The target, a carrier domain-containing protein from Gammaproteobacteria, poses a problem of mixed chemistry. Its site sets leucines and a valine among acidic and basic side chains, so a binder has to cover greasy surface without stranding a charge.

Target sequence: MSFERIIKEQIDELTDFDINKLVSDTLIEDIGLASLDFLSIQVNIKRELNIDVDLNALTEVQPRTYGDLLQFFREKYGDCAVSGRP

Starting nanobody: QVQLQESGGGLVQAGGSLRLSCAASGSLSSFLYAGWYRQAPGKQREFVAISFGGETLYAGSVKGRFTISRDNAKNTVYLQMNSLEPEDTAVYYCNVGDRRREYWGQGTQVTVSA

Backbone model:
Amino acid sequence: MSFERIIKEQIDELTDFDINKLVSDTLIEDIGLASLDFLSIQVNIKRELNIDVDLNALTEVQPRTYGDLLQFFREKYGDCAVSGRP
Amino acid sequence: QVQLQESGGGLVQAGGSLRLSCAASGSLSSFLYAGWYRQAPGKQREFVAISFGGETLYAGSVKGRFTISRDNAKNTVYLQMNSLEPEDTAVYYCNVGDRRREYWGQGTQVTVSA
């Protein structure tokens, strides 16, 4: 939840991609994110969510799609509070 | 063109401290980020610390022991390394850039003896 909002806001701010067309199968290369943009995303996640981000981890995964990128954050840093609700 | 010159490396015993400096030939404040990477023999270059947009990020292995900072008046980026361990032995590289440009220094050797 919270990291997906941050990622969408960053895509909207950093690229010309129409976020209303953003779906799980959307290719990262089609979004137009550069290597520096992934650093910006991680910085904002650290800042807003107070998560201890290890920048070396993302470079090992190399996500191909938007869904892959979301899954990386979900697996590495856990689900948002919503997934933990009873 | 910006040129980066690292200094401050050397031999130090485990538990010791070193302060690395990276002097830039141009205005450091014009870059979006500044950071430090390292490469140990036979290993790939890995991230150590970065300063980006008012935030600092560290590799998990150095968090709490290393501190990145910069002095824009001197166009210099620093890496304070405390509680050094033999596993910190590597060539340390300074790196600065923005969306269009990236510059690297030549590297400075840090050797931590047991």
């Amino acid at each position: 939840m919270s990291f997906e909002r941050i990622i969408k806001e960053q895509i909207d701010e950093l690229t010309d991609f129409d976020i209303n067309k953003l779906v799980s199968d959307t290719l990262i290369e089609d979004i137009g994110l550069a290597s520096l943009d992934f650093l910006s995303i991680q910085v904002n996640i650290k800042r807003e969510l107070n998560i201890d981000v290890d920048l070396n981890a993302l470079t090992e995964v190399q996500p191909r799609t938007y869904g892959d990128l979301l899954q990386f954050f979900r697996e590495k840093y856990g689900d948002c509070a919503v997934s933990g609700r009873p | 063109q910006v040129q980066l010159q690292e200094s401050g490396g050397g031999l130090v015993q485990a538990g010791g401290s070193l302060r690395l400096s990276c002097a830039a030939s141009g205005s450091l404040s014009s870059f979006l980020y500044a950071g430090w990477y390292r490469q140990a023999p036979g290993k790939q270059r890995e991230f150590v610390a970065i300063s980006f947009g008012g935030e600092t990020l560290y590799a998990g292995s150095v968090k709490g022991r290393f501190t990145i900072s910069r002095d824009n008046a001197k166009n210099t980026v620093y890496l304070q390394m405390n509680s050094l361990e033999p596993e910190d032995t590597a060539v340390y590289y300074c790196n600065v850039g923005d969306r269009r440009r990236e510059y690297w220094g030549q590297g400075t050797q840090v050797t931590v003896s047991a």

All structures and effects here come from computation; none is measured experimentally. Residues are numbered sequentially along each chain, without an antibody scheme. Mutations are always in the nanobody, and each step is compared with the parent sequence, the best design so far.

## Step 1: Position 55

Glu55 in CDR2, which lies against target Val43 and forms a salt bridge with target Lys46, changes to Asn. The mutation is predicted to compromise binding severely. No reliable pose emerges, perhaps because this arrangement depends on the charge pair.

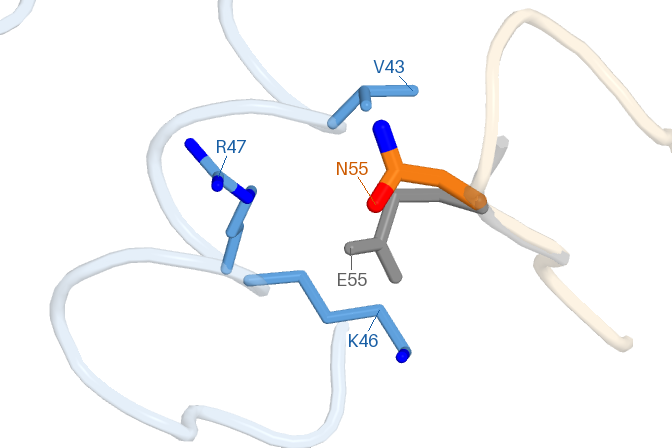
Glu55 to Asn, overlaid on the parent pose, with the old side chain gray, the new one orange and target Val43, Lys46 and Arg47 blue. The close-ups each come from a single predicted structure, whose polar contacts are dashed; the discussion ignores those that don't recur across predictions.

## Step 2: CDR2 and CDR3

The mutations are Ile50 to Val, Phe52 to Leu, Asp98 to Leu and Arg99 to Lys. Ile50 touches target Leu39 and Leu55, while Phe52 covers target Leu36, Leu39, Ser40 and Val43. In CDR3, Asp98 grazes target Leu36, and Arg99 rests on it while pairing with target Asp37.

Predicted affinity falls, and the pose is uncertain. Smaller side chains may cover the leucines less well.

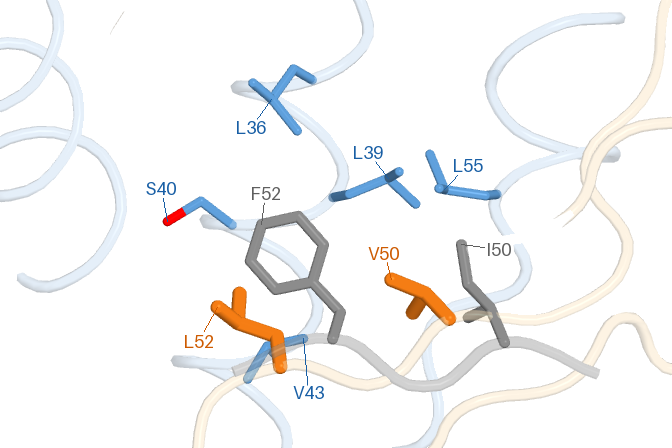
Phe52 to Leu and Ile50 to Val, with target Leu36, Leu39, Val43 and Leu55.

## Step 3: Position 57

Leu57 to Ser replaces a CDR2 contact with target Val43 and Leu55. Modelled recognition is poorer, with no dependable pose. Serine is probably too small and polar for these greasy neighbors.

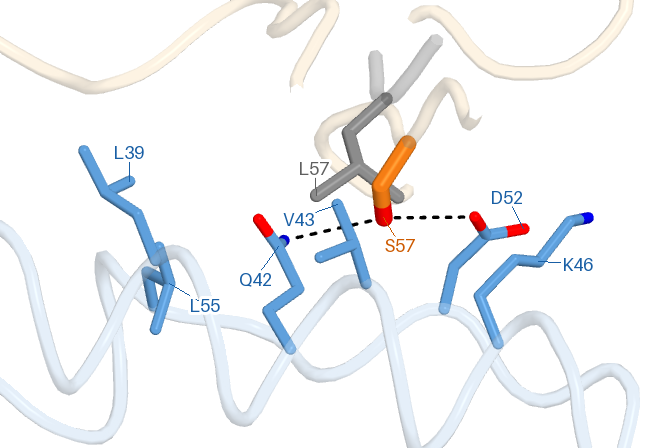
Leu57 to Ser, with target Val43 and Leu55.

## Step 4: Position 99

Arg99, the partner of target Asp37, changes to Met. This is expected to weaken binding greatly, and the pose is unresolved. Methionine keeps a long flexible chain, so the loss probably lies in arginine's charged, hydrogen-bonding tip.

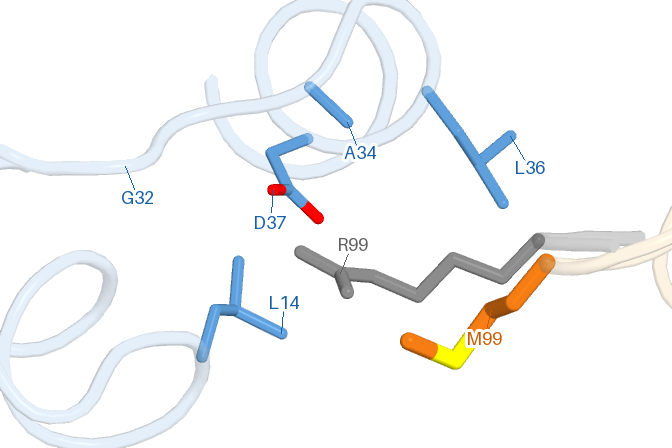
Arg99 to Met, overlaid on the parent pose, with target Leu36 and Asp37.

## Step 5: Positions 57, 59, 98 and 99

Leu57 to Gly and Arg99 to Met join Ala59 to Val and Asp98 to Asn. Ala59 only brushes target Asn56, as Asp98 does target Leu36. The variant shows a large predicted loss of affinity and no settled pose. Methionine at 99 is costly alone, so little can be inferred about the others.

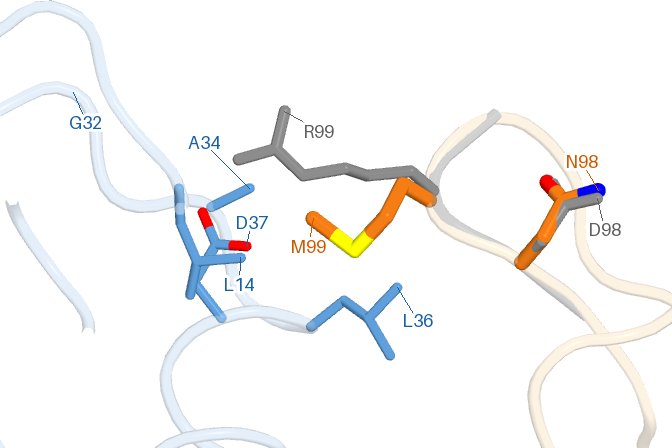
Arg99 to Met and Asp98 to Asn, overlaid on the parent pose, with target Leu36 and Asp37.

## Step 6: Positions 32 and 58

Leu32 to Asp in CDR1 and Tyr58 to Leu in CDR2 alter residues that lightly touch target Leu36 and Val53, respectively. Computed recognition improves, and this becomes the parent sequence.

Asp32 remains peripheral, while Leu58 makes a backbone-to-backbone hydrogen bond with target Leu55. CDR2 may sit more favorably, though neither mutation is tested alone.

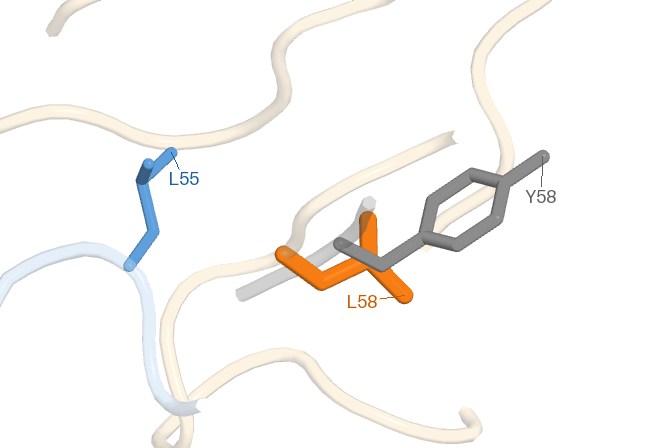
Tyr58 to Leu, with target Leu55.

## Step 7: Position 55

Glu55, still against target Val43 but now paired with target Arg47, changes to Asn. Binding is predicted to suffer badly, and no credible pose appears. This parent also seems to rely on the salt bridge.

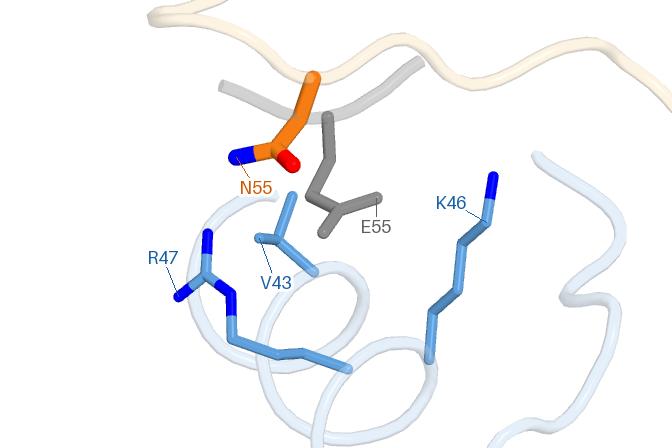
Glu55 to Asn, overlaid on the parent pose, with target Val43, Lys46 and Arg47.

## Step 8: CDR1 and CDR2

The mutations are Tyr33 to Trp, Ile50 to Val, Leu57 to Lys and Ala59 to Leu. Tyr33 in CDR1 contacts target Leu36, Ile50 and Leu57 share target Leu55, and Ala59 skims target residues 54 to 56.

Predicted affinity drops sharply, leaving the pose in doubt. Lysine's charge in a greasy spot is one possible cause, and crowding is another.

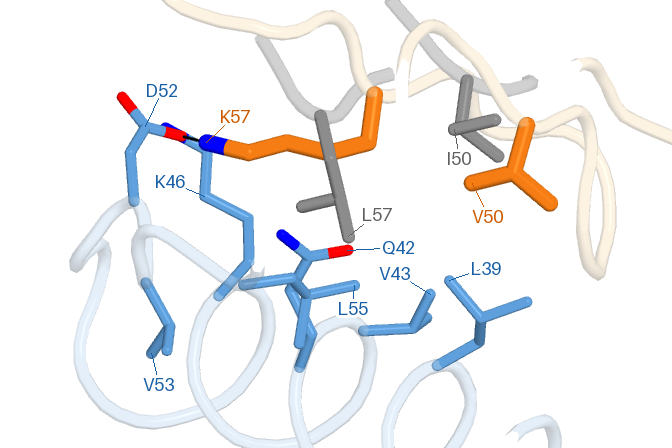
Leu57 to Lys and Ile50 to Val, with target Leu39, Val43 and Leu55.

## Step 9: Positions 52, 55, 58 and 99

This step combines Phe52 to Asp, Glu55 to Arg, Leu58 to Gln and Arg99 to Ile. Phe52 covers the target's leucine patch, Glu55 pairs with target Arg47, Leu58 bonds to target Leu55, and Arg99 now only grazes target Leu14, Leu36 and Asp37.

Modelled recognition is far poorer, without a trustworthy pose. An acid against leucines and an arginine facing another arginine are both plausible penalties.

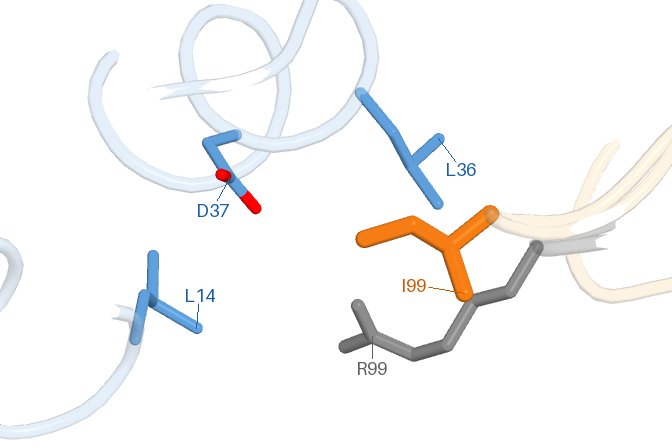
Arg99 to Ile, overlaid on the parent pose, with target Leu14, Leu36 and Asp37.

## Step 10: Position 50

Ile50 to Ala trims a contact with target Leu55. The predicted effect is about neutral, and the parent sequence stays.

Ala50 makes no lasting contact, and the nanobody loses several interactions with target Leu55 and Asn56. In apparent compensation, Leu57 reaches target Gln42, Glu55 leans on target Arg47, and Arg99 bonds to the backbone of target Gly32.

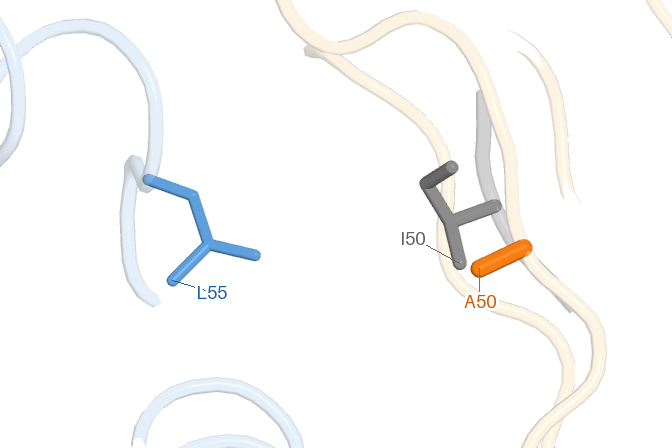
Ile50 to Ala, with target Leu55.

## Step 11: Across CDR2

Ile50 to Ala comes with Gly53 to Gln, Glu55 to Asn and Leu57 to Ile. Gly53 has a backbone hydrogen bond to target Arg47, Glu55 pairs with that arginine, and Leu57 touches target Val43 and Leu55. The variant gains predicted affinity, and all four mutations carry forward.

Ile57 now meets target Leu39, Gln42 and Val43, Asn55 keeps target Val43, and Arg99 bonds to target Gly32. Ala50 and Gln53 make no consistent contact, and backbone bonds to target Lys46 and Leu55 disappear. Repacking may make the salt bridge dispensable, which would explain why Asn55 is tolerated here but not alone.

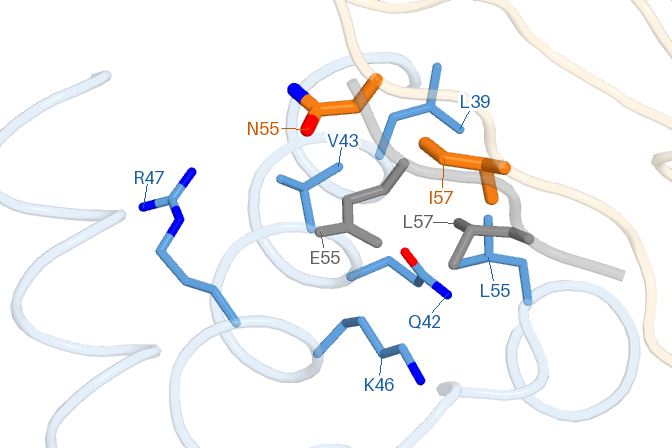
Leu57 to Ile and Glu55 to Asn, with target Leu39, Gln42, Val43 and Arg47.

## Step 12: Position 102

Glu102 in CDR3, which has no stable target contact, changes to Ile. Computed recognition is better, and the mutation enters the parent sequence. Ile102 settles against target Leu36, and Arg99 adds a contact with target Ala34. A branched hydrocarbon probably covers the leucine as glutamate cannot.

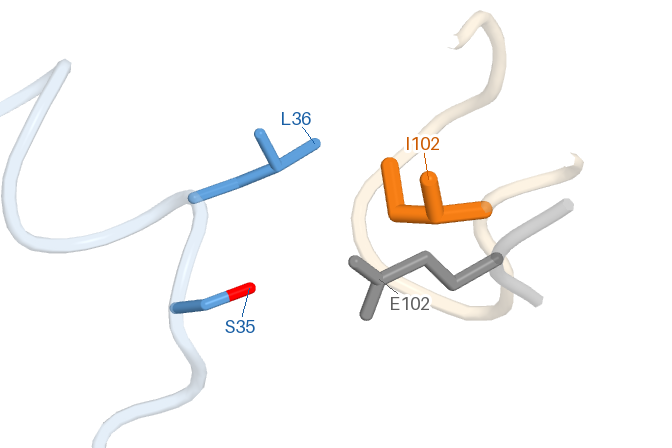
Glu102 to Ile, with target Ser35 and Leu36.

## Step 13: Positions 33 and 99

The mutations are Tyr33 to Arg and Arg99 to Asp. Tyr33 covers target Leu36 and Leu39, while Arg99 pairs with target Asp37 and bonds to the backbone of target Leu14 and Gly32.

The pair is predicted to impair binding severely, and no clear pose results. Asp99 may repel target Asp37, and Arg33 would put charge against leucines.

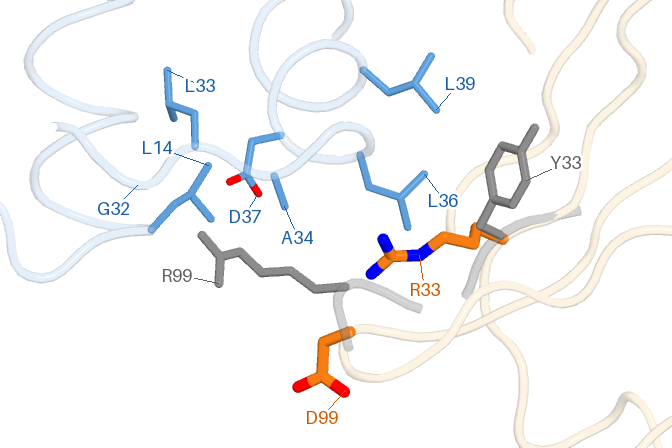
Arg99 to Asp and Tyr33 to Arg, overlaid on the parent pose, with target Leu36, Asp37 and Leu39.

## Step 14: Positions 33, 55, 59 and 98

Tyr33 to Gly and Asn55 to Gly remove side chains touching the target's leucines and Val43, respectively. Ala59 to Ser and Asp98 to Tyr alter marginal contacts. Expected affinity is much lower and the pose is indeterminate, possibly because glycines leave gaps and loosen the loops.

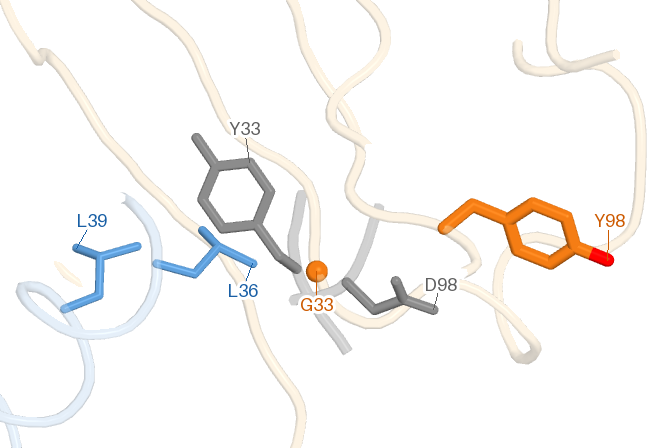
Tyr33 to Gly and Asp98 to Tyr, overlaid on the parent pose, with target Leu36 and Leu39.

## Step 15: Positions 52, 55, 100 and 102

The mutations are Phe52 to Tyr, Asn55 to Glu, Arg100 to Ser and Ile102 to Glu. Phe52 and Ile102 share target Leu36, Asn55 touches target Val43, and Arg100 has no regular partner. Modelled recognition is much poorer.

Glu55 regains its salt bridge with target Arg47, but neither Tyr52 nor Glu102 holds target Leu36. Uncovering that leucine likely contributes, consistent with step 12.

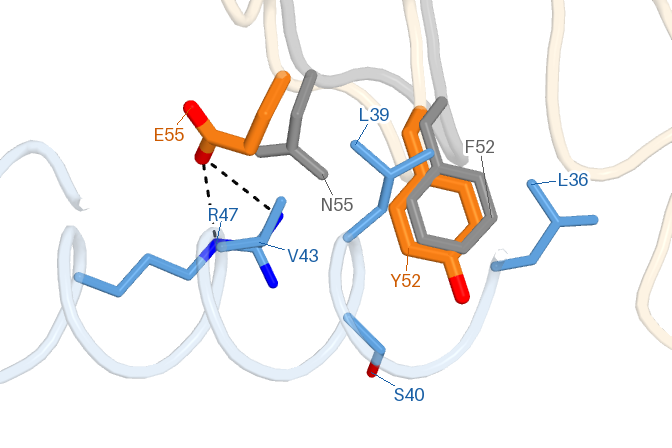
Phe52 to Tyr and Asn55 to Glu, with target Leu36, Leu39 and Arg47.

## Step 16: Positions 32, 33, 55 and 102

Asp32 to Asn, Tyr33 to Glu and Ile102 to Val change residues at or near target Leu36, while Asn55 to Leu changes one on target Val43. Predicted binding weakens markedly, with no convincing pose. Trading an aromatic ring for an acid beside leucines is a likely contributor.

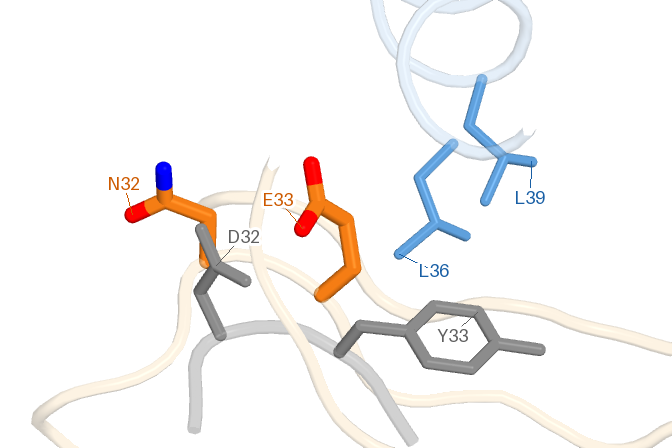
Tyr33 to Glu and Asp32 to Asn, with target Leu36 and Leu39.

## Step 17: Positions 50, 55, 57 and 99

This step makes Ala50 to Ile, Asn55 to Pro, Ile57 to Leu and Arg99 to Lys. Ala50 grazes target Leu39, Asn55 and Ile57 share target Val43, and Arg99 engages target Asp37 and nearby backbone.

The computed loss of affinity is large, and the pose is unreliable. Lysine may not reproduce arginine's several hydrogen bonds, and proline may distort CDR2.

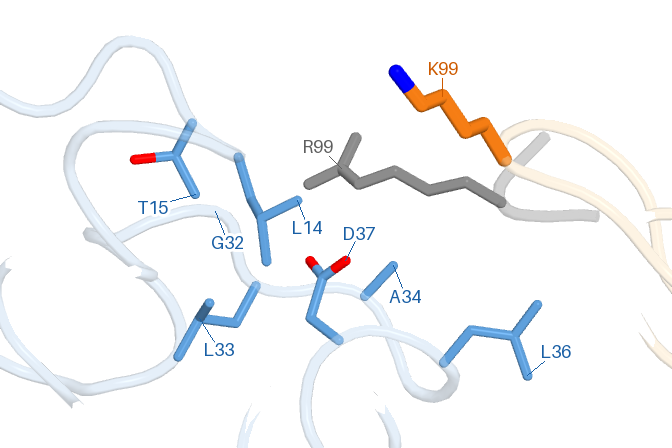
Arg99 to Lys, overlaid on the parent pose, with target Leu14, Gly32 and Asp37.

## Step 18: Positions 55 and 99

Asn55 to Glu, beside target Val43, accompanies Arg99 to Ser, opposite target Asp37. Predicted recognition is far poorer. Glu55 pairs with target Arg47, but Ser99 merely brushes target Leu36. The restored salt bridge apparently cannot replace arginine's network.

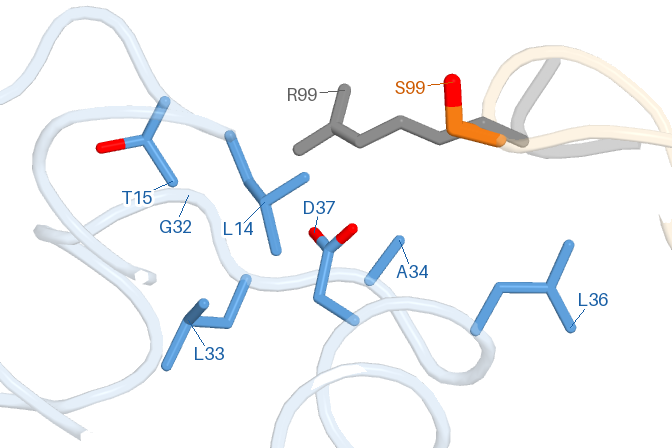
Arg99 to Ser, with target Leu14, Gly32, Leu36 and Asp37.

## What this target wants

The best design comes from step 12. It has a confidently modelled interface and is predicted to bind far better than the start.

Final nanobody: QVQLQESGGGLVQAGGSLRLSCAASGSLSSFDYAGWYRQAPGKQREFVAASFQGNTILAGSVKGRFTISRDNAKNTVYLQMNSLEPEDTAVYYCNVGDRRRIYWGQGTQVTVSA

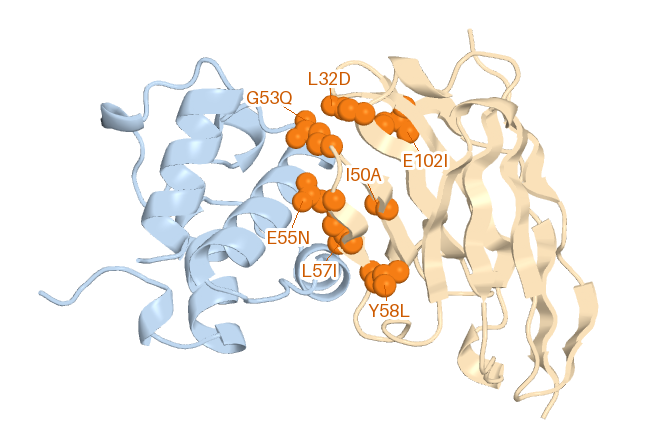
The final complex, with the target pale blue, the nanobody pale orange and side chains differing from the start as orange spheres.

The predictions favor hydrophobic cover for target Leu36 from Tyr33, Phe52 and Ile102, with the two rings also covering target Leu39. They favor a branched hydrocarbon at 57 against target Val43, and arginine at 99 to engage target Asp37 and the neighboring backbone. Framework Phe47 meets target Leu55 and Asn56, and framework Lys63 pairs with target Asp52, though neither is tested by mutation.

Position 50 can be small. Position 55 depends on context, with glutamate favored in the original loop and asparagine accepted in the remodelled one.

The predictions argue against replacing Arg99 or putting a small polar residue at 57. Less certainly, since the evidence comes mostly from combined mutations, they also disfavor shrinking the aromatic rings or placing charge against the target's leucines.